# Tuning a minibinder against a Campylobacter substrate-binding protein

The target was a Campylobacter ABC transporter substrate-binding protein, possibly a single domain of it: KSYEAAGGGTYFDYEIKLSGGANAANFGGFRILNKEEILAQNPDVILFSNFDELTPQDFFNDKILKNVKAVKQKAVYKMPLGGDMWEPPTGESHLGWAWFSVLFSGQAHINLKDEMKKSYKLLYDYDLSGDEIAQILRFDLNGESKFYELFR

The starting design was a 65-residue minibinder: MSFFDEYMDFIKEQFGDRIDDLKDYIKEIFDFLKDPAELFDDDDDVDFDWDDFFGDYILFAKPQN

Co-folded model of the target and the binder:
């Protein structure tokens, strides 16, 4: 199996830095990695794009990847999916930045649920429910991941 | 050009002019996040390949040191 990862100098690299984190990749641009190379990178946090079929559980249950620091600590997340994606540049990207910031710090210094409700009213004239928030945040996939209780 | 200016230019081109009506709100979130980032490098100049957003990507991150 191979995995495509975004390294230094990418748009995603800047989003991580904006949100109080740092890119753990030791390469620039995009690179295809195998499991052993992911283990060698040994990141503290792993995130999967919405285009990716991977789930946190796929990594939690992998014989090799279970040894990665992020996997041991359950800091593995599927990106939320709302009316638009949060990882590429969209009208909802600011919610993604806020989400990253909470996860990287382990502190709920932004009330993400309130910002989601405000954003959806402004963007779509739509009153977002608590159940819809949980669905967008992918609690079905992310609910056992580190710090996700901060979004309850 | 700063990251925020490049980001706004991109989403306006891709998603239309109504995003401009939300610019001030989005800027408030950006500035709130960026203010603590002044404890890091203040590197506002960006030069991304803005076409690299599609595909199955994994992101690797770590807490700020």
């Amino acid at each position: 199996k191979s995995y495509e990862a975004a390294g230094g100098g990418t748009y995603f690299d800047y989003e991580i830095k904006l949100s109080g984190g740092a890119n753990a990749a030791n390469f620039g641009g995009f690179r295809i990695l195998n499991k052993e190379e992911i283990l060698a990178q040994n990141p503290d946090v792993i995130l999967f794009s919405n285009f990716d079929e991977l789930t946190p559980q796929d990594f939690f249950n992998d014989k090799i990847l279970k040894n990665v620091k992020a996997v041991k600590q359950k800091a593995v997340y599927k990106m939320p999916l709302g009316g638009d994606m949060w990882e590429p540049p969209t009208g909802e990207s600011h919610l993604g930045w806020a989400w990253f910031s909470v996860l990287f710090s382990g502190q709920a210094h932004i009330n993400l649920k309130d910002e989601m409700k405000k954003s959806y009213k402004l963007l779509y004239d739509y009153d977002l429910s608590g159940d819809e928030i949980a669905q967008i945040l992918r609690f079905d996939l992310n609910g056992e991941s580190k710090f996700y209780e901060l979004f309850r | 050009m700063s990251f925020f200016d490049e980001y706004m230019d991109f989403i306006k081109e891709q998603f239309g002019d109504r995003i401009d009506d939300l610019k001030d709100y989005i800027k408030e979130i950006f500035d709130f996040l960026k203010d603590p980032a002044e404890l890091f490098d203040d590197d506002d100049d960006v030069d991304f390949d803005w076409d690299d957003f599609f595909g199955d990507y994994i992101l690797f991150a770590k807490p700020q040191n």

The binder's two helices lay against a largely hydrophobic target surface that included Tyr11, Tyr14, Leu18, Pro89, His94, Trp97 and Leu123. A long loop led on to a strand that paired with the target's backbone around Ala6, Ala24 and Leu47.

All structures and binding changes here were computed by a predictive model, not measured. Each candidate made one substitution in the working design, meaning the best design up to that point.

## 1. Arg18Ile

Arg18, in the binder's second helix, hydrogen-bonded to the backbone of target Leu123. For the Arg18Ile variant, predicted affinity fell below that of the working design.

Isoleucine only grazed target Leu122 and Leu123, and binder Phe15 lost contact with target Thr90. A short hydrocarbon side chain cannot donate a hydrogen bond, which probably contributed to the loss.

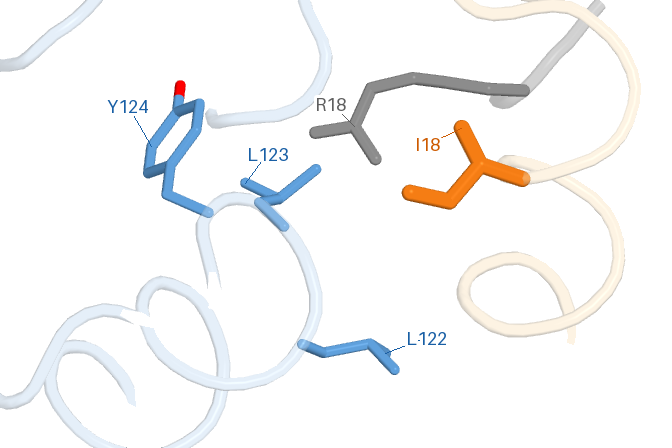
Arg18Ile beside target Leu122, Leu123 and Tyr124, with the old side chain gray, the new one orange and target residues blue. Each close-up shows one of several predicted models, with close polar atoms joined by dashes; only those that persist from model to model count as bonds in the text.

## 2. Phe3Asp

Phe3, in the binder's first helix, nestled against target Tyr11, Tyr14 and Trp97. Swapping it for aspartate brought a large loss in predicted binding.

The model could no longer place the binder with confidence. A small, charged carboxylate is costly to strip of water, and it was probably a poor match for this aromatic cluster.

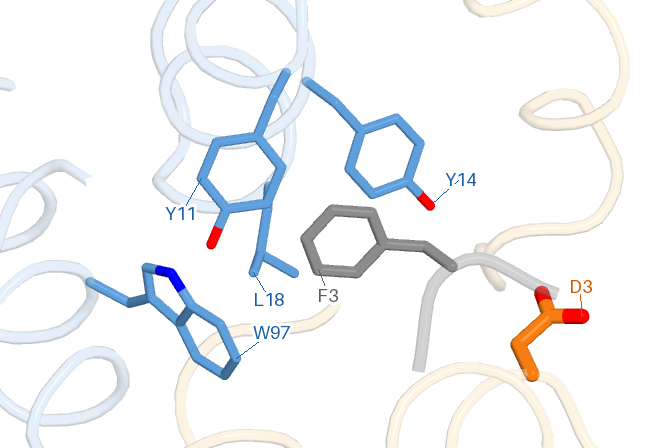
Phe3Asp, overlaid on the earlier pose, with target Tyr11, Tyr14, Leu18 and Trp97.

## 3. Arg18Tyr

Tyrosine next replaced the binder arginine that bonded to the backbone of target Leu123. With this substitution, predicted affinity dropped steeply.

No reliable pose emerged. Tyrosine can donate a hydrogen bond, but from a rigid ring. Together with the isoleucine result, this suggested that the position needed arginine's flexible reach and polar tip.

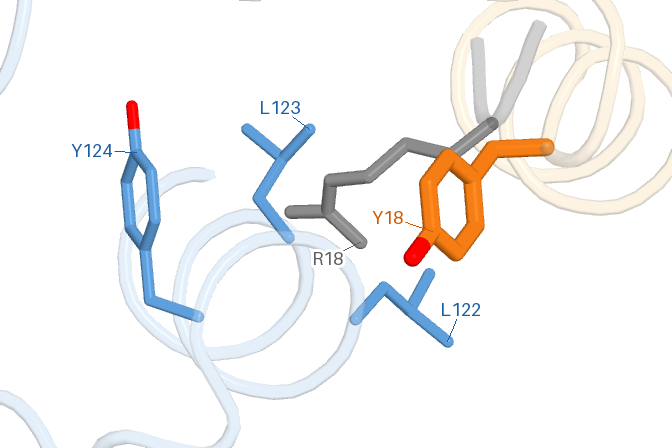
Arg18Tyr, overlaid on the earlier pose, near target Leu122, Leu123 and Tyr124.

## 4. Phe32Met

Phe32, in the binder's second helix, rested on target His109 and Ile110. The short version for Phe32Met: likely no change in binding.

Methionine kept the Ile110 contact but gave up His109, so a flexible nonpolar chain seemed sufficient. The working design stayed as it was.

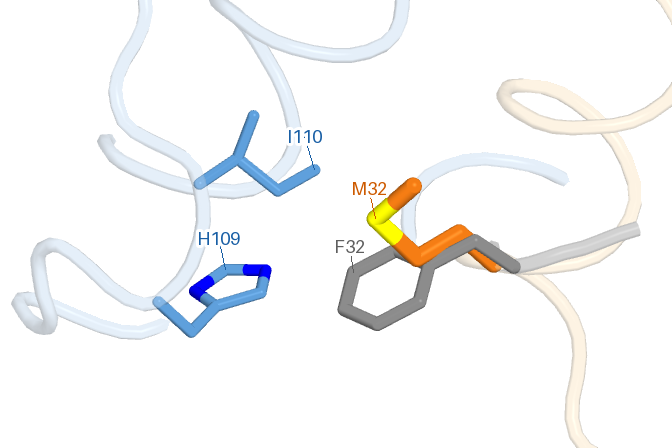
Phe32Met next to target His109 and Ile110.

## 5. Phe48Tyr

From the binder's long loop, Phe48 touched target Thr10, Tyr11 and Tyr14. The binder bearing Phe48Tyr was predicted to perform like the working design.

The ring retained its partners and also reached target Gly9. The hydroxyl apparently had room but found no hydrogen bond, and it was not kept.

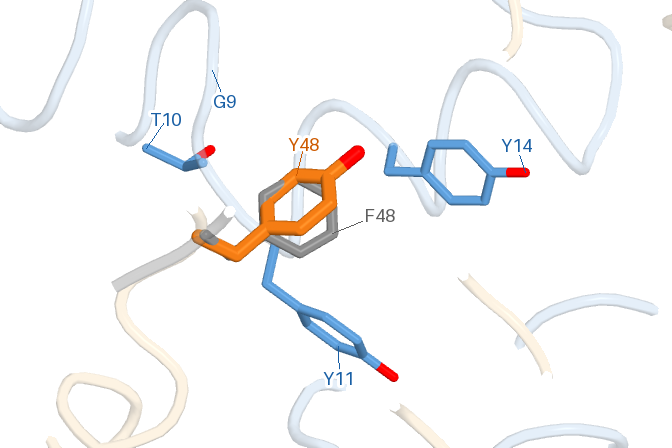
Phe48Tyr with target Gly9, Thr10, Tyr11 and Tyr14.

## 6. Pro36Arg

Pro36, at the end of the binder's second helix, had no consistent contact with the target. For the Pro36Arg variant, predicted affinity rose sharply, and it became the working design.

Arginine hydrogen-bonded to target Gln107 and His109 and leaned against the histidine. Elsewhere, binder Asp44 gained a hydrogen bond to target Tyr14. Arginine's reach probably helped, though removing proline, which restricts the backbone, may also have let the helix end and loop settle.

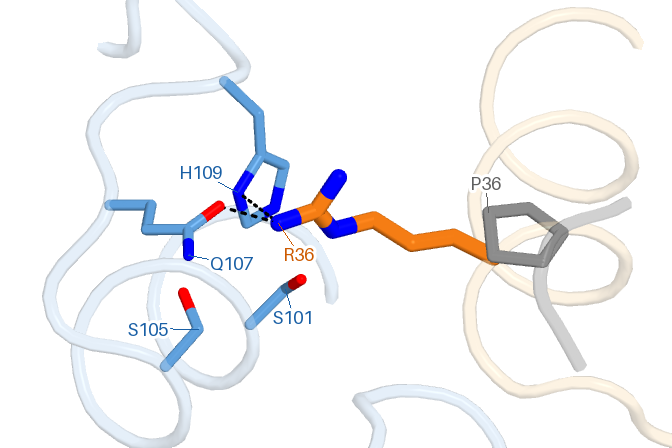
Pro36Arg near target Ser101, Ser105, Gln107 and His109.

## 7. Ile26Lys

Ile26, midway along the binder's second helix, sat against target His94. With lysine in its place, the predicted result was a heavy loss of binding.

The model found no trustworthy arrangement of the complex. Lysine likely pushed a charge into a closely packed nonpolar helix face.

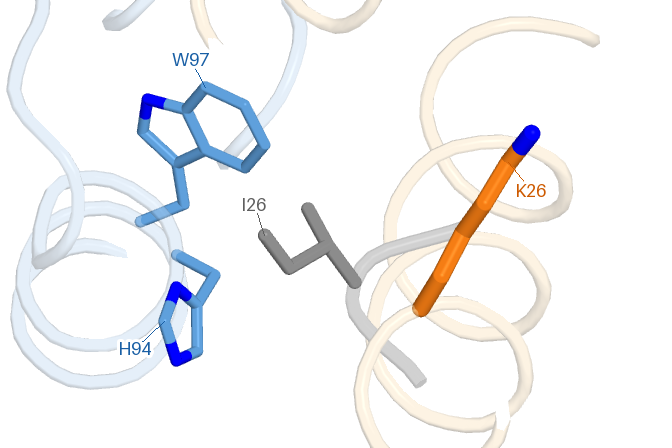
Ile26Lys, overlaid on the earlier pose, with target His94 and Trp97.

## 8. Phe30Met

One helical turn along, binder Phe30 contacted target Leu18 and Trp97. When it became methionine, predicted affinity held steady.

Methionine touched the same residues, suggesting that hydrophobic bulk mattered more here than aromaticity. The working design kept phenylalanine.

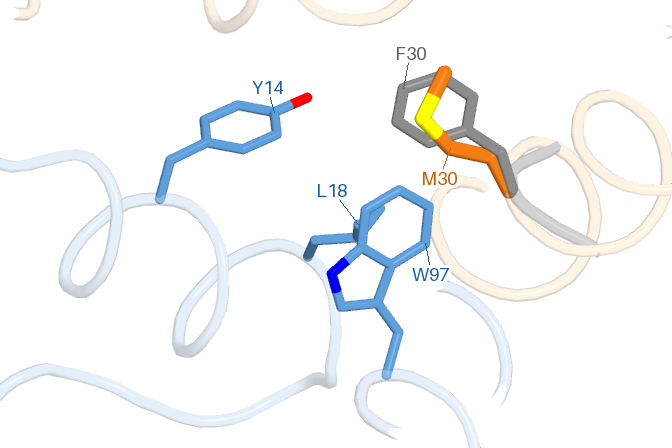
Phe30Met beside target Tyr14, Leu18 and Trp97.

## 9. Asp43Asn

Asp43, in the binder's loop, only brushed target Tyr14. In brief, Asp43Asn was predicted to leave binding unchanged.

Asparagine remained just as peripheral, so the charge seemed to matter little. It was not carried forward.

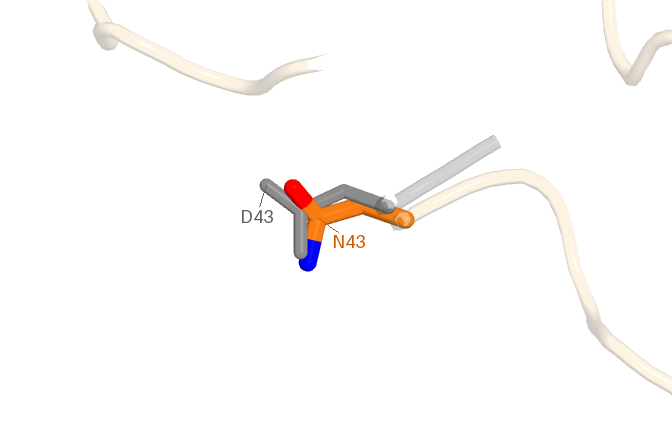
Asp43Asn, with no target residue close enough to be drawn.

## 10. Phe60Tyr

Phe60, on the binder's strand, filled a pocket lined by target Ala5, Ala24, Leu33, Ile38, Pro43 and Ile46, and its backbone hydrogen-bonded to Ala24. The binder bearing Phe60Tyr underperformed the working design in predicted binding.

Tyrosine lost Ile38, Ile46 and that backbone bond, while binder Ile58 lost its backbone bond to target Ala6. The hydroxyl probably fitted poorly in the greasy pocket and disturbed the strand pairing.

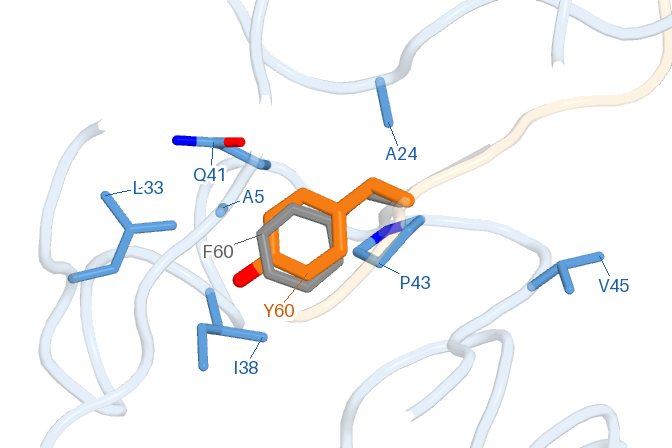
Phe60Tyr among target Ala5, Ala24, Leu33, Ile38, Gln41, Pro43 and Val45.

## 11. Ala61Gln

Binder Ala61 formed backbone hydrogen bonds with target Asp44 and Val45 and touched Phe104. For the Ala61Gln variant, predicted affinity declined.

Glutamine preserved those interactions and added packing against target Gly21 and Val45, although binder Ile58 slipped off target Ala5. The extra contacts did not pay, perhaps because a larger, polar side chain crowded a snug spot.

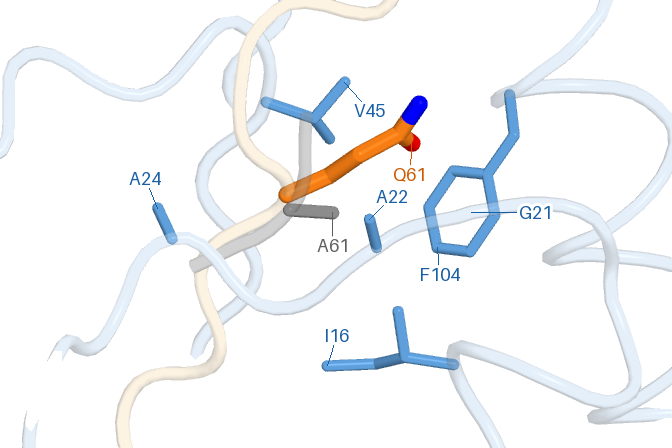
Ala61Gln with target Ile16, Gly21, Ala22, Ala24, Val45 and Phe104.

## 12. Leu59Lys

Leu59, also on the binder's strand, lay against target Phe12 and Leu47 and paired with the backbone of Leu47. Lysine here gave parity with the working design in predicted binding.

It maintained these contacts and added target Ala6, its hydrocarbon stem plausibly standing in for leucine. The binder's loop also shifted, with Phe40 taking over from Leu39 on target Tyr14. Leucine stayed in the working design.

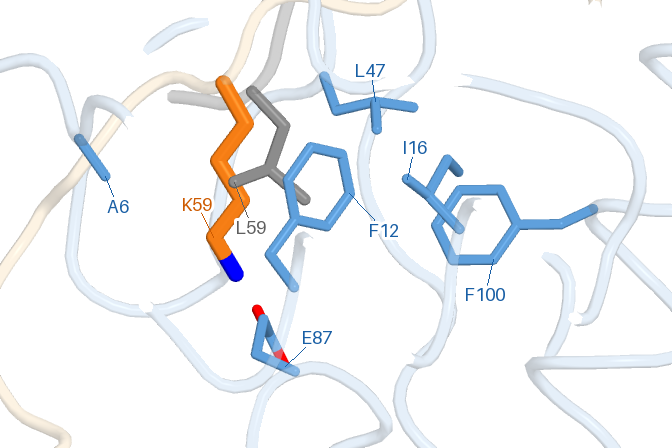
Leu59Lys near target Ala6, Phe12, Ile16, Leu47, Glu87 and Phe100.

## 13. Phe60Met

This candidate put methionine into the target pocket around Leu33 and Ile38 that binder Phe60 occupied. Predicted affinity stayed level, and the working design was unchanged.

Methionine touched target Ala25, Leu33, Gln41 and Pro43, while binder Ile58 picked up Ile38. Unlike tyrosine, it preserved the backbone bond to target Ala24, probably because a pliable nonpolar chain could fit without upsetting the strand.

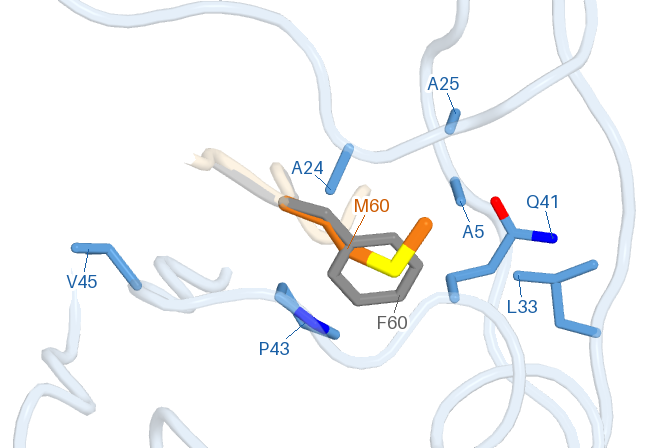
Phe60Met among target Ala5, Ala24, Ala25, Leu33, Gln41, Pro43 and Val45.

## 14. Ile11Phe

Ile11, in the binder's first helix, rested on target Pro89 and Thr90. The verdict for Ile11Phe: likely about the same binding.

The ring traded Pro89 for Gly91 and held on to Thr90. This target loop seemed to accept either hydrophobic shape, and isoleucine was retained.

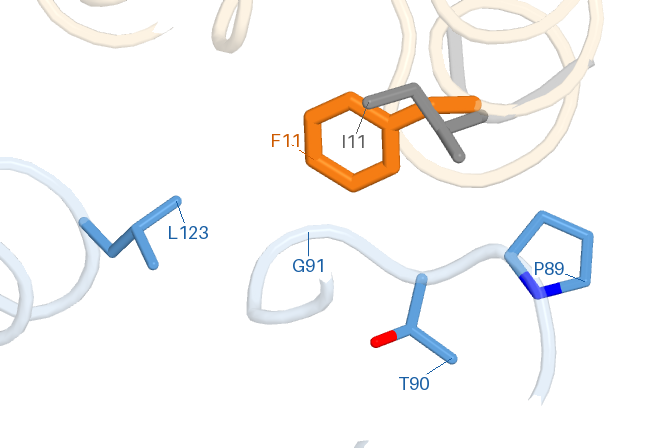
Ile11Phe beside target Pro89, Thr90, Gly91 and Leu123.

## 15. Leu39Tyr

Leu39, early in the binder's loop, touched target Tyr14, Lys17 and Leu18. The binder bearing Leu39Tyr was predicted to outperform the working design, and replaced it.

Tyrosine lay against target Lys17 and Ala22, while binder Phe40 moved onto Tyr14, Lys17 and Leu18. The neighboring rings probably covered this patch better together. Phe40 had shifted similarly with Leu59Lys without benefit, so its move alone was unlikely to explain the gain.

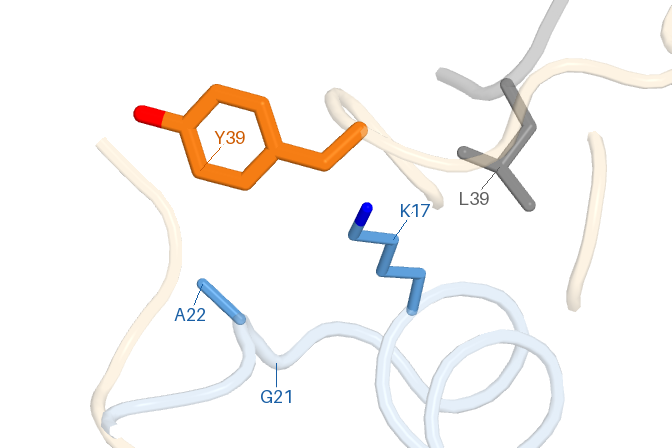
Leu39Tyr near target Lys17, Gly21 and Ala22, with the old binder overlaid on the new pose.

## 16. Leu59Lys

Lysine again replaced binder Leu59, which still touched target Phe12 and Leu47, this time with Tyr39 present. Predicted affinity fell relative to the working design.

The local contacts survived, but others rearranged: binder Tyr39 left target Ala22, and binder Ile11 left target Pro89. The contacts did not clearly explain why a previously neutral substitution now hurt, but its effect appeared to depend on the surrounding sequence.

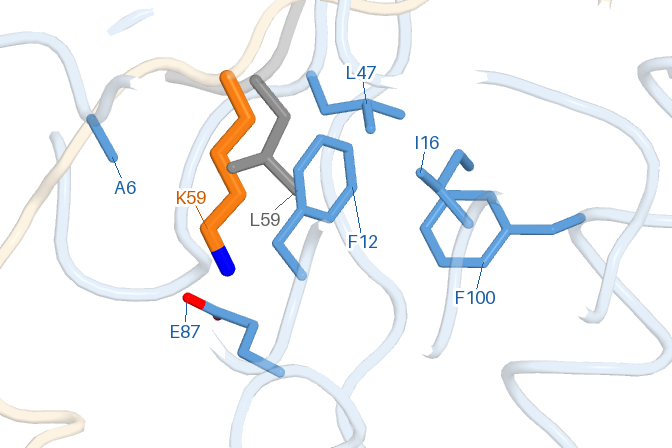
Leu59Lys with target Ala6, Phe12, Ile16, Leu47, Glu87 and Phe100.

## 17. Tyr7Phe

Tyr7, in the binder's first helix, packed against target Pro89, Ser93 and Trp97 and hydrogen-bonded to the backbone of Thr90. With phenylalanine there, predicted binding matched the working design.

The hydrogen bond disappeared, while the ring kept its packing and added target Tyr11. The ring therefore seemed more important than the hydroxyl. The substitution was not adopted.

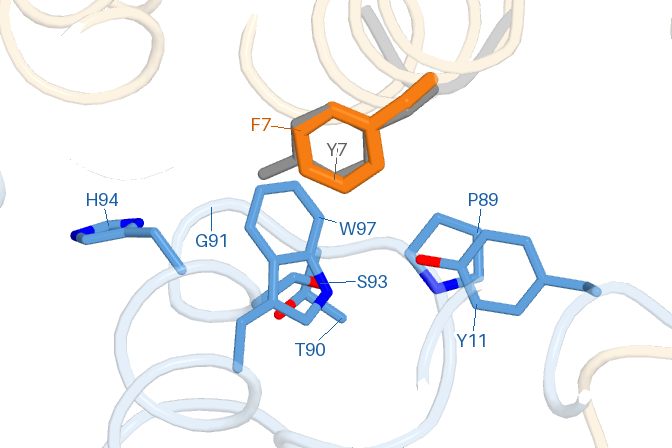
Tyr7Phe among target Tyr11, Pro89, Thr90, Gly91, Ser93, His94 and Trp97.

## The final design

The best design overall carried Pro36Arg and Leu39Tyr: MSFFDEYMDFIKEQFGDRIDDLKDYIKEIFDFLKDRAEYFDDDDDVDFDWDDFFGDYILFAKPQN

Its predicted binding was far better than the starting design's, and its interface was modelled with confidence. Arg36 no longer made steady target contacts in this model, so its earlier hydrogen bonds may not be the whole reason it helped.

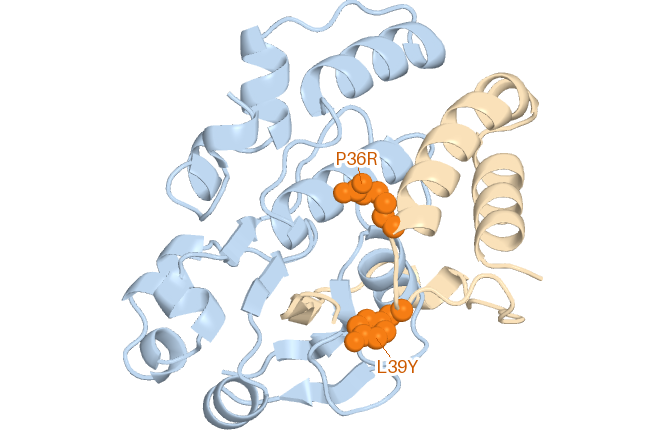
The final complex, with the target pale blue, the binder pale orange and the substituted side chains as orange spheres.

## What this target wants

The predictions favor a nonpolar helical face, with binder Phe3 against target Tyr11, Tyr14 and Trp97, and binder Ile26 against target His94. Charged replacements at either position were very costly. Binder positions 7, 11, 30, 32 and 48 tolerated conservative aromatic or hydrophobic exchanges.

Around that face, they favor arginine at binder position 18, reaching the backbone of target Leu123, and arginine over proline at 36. In the loop, they favor binder Tyr39 beside Phe40, covering the patch around target Lys17.

Along the binder's strand, they favor intact backbone pairing, with phenylalanine or methionine at 60, a small alanine at 61 and leucine as the safer choice at 59. The substitutions they argue against there are tyrosine at 60, glutamine at 61 and, once Tyr39 is present, lysine at 59.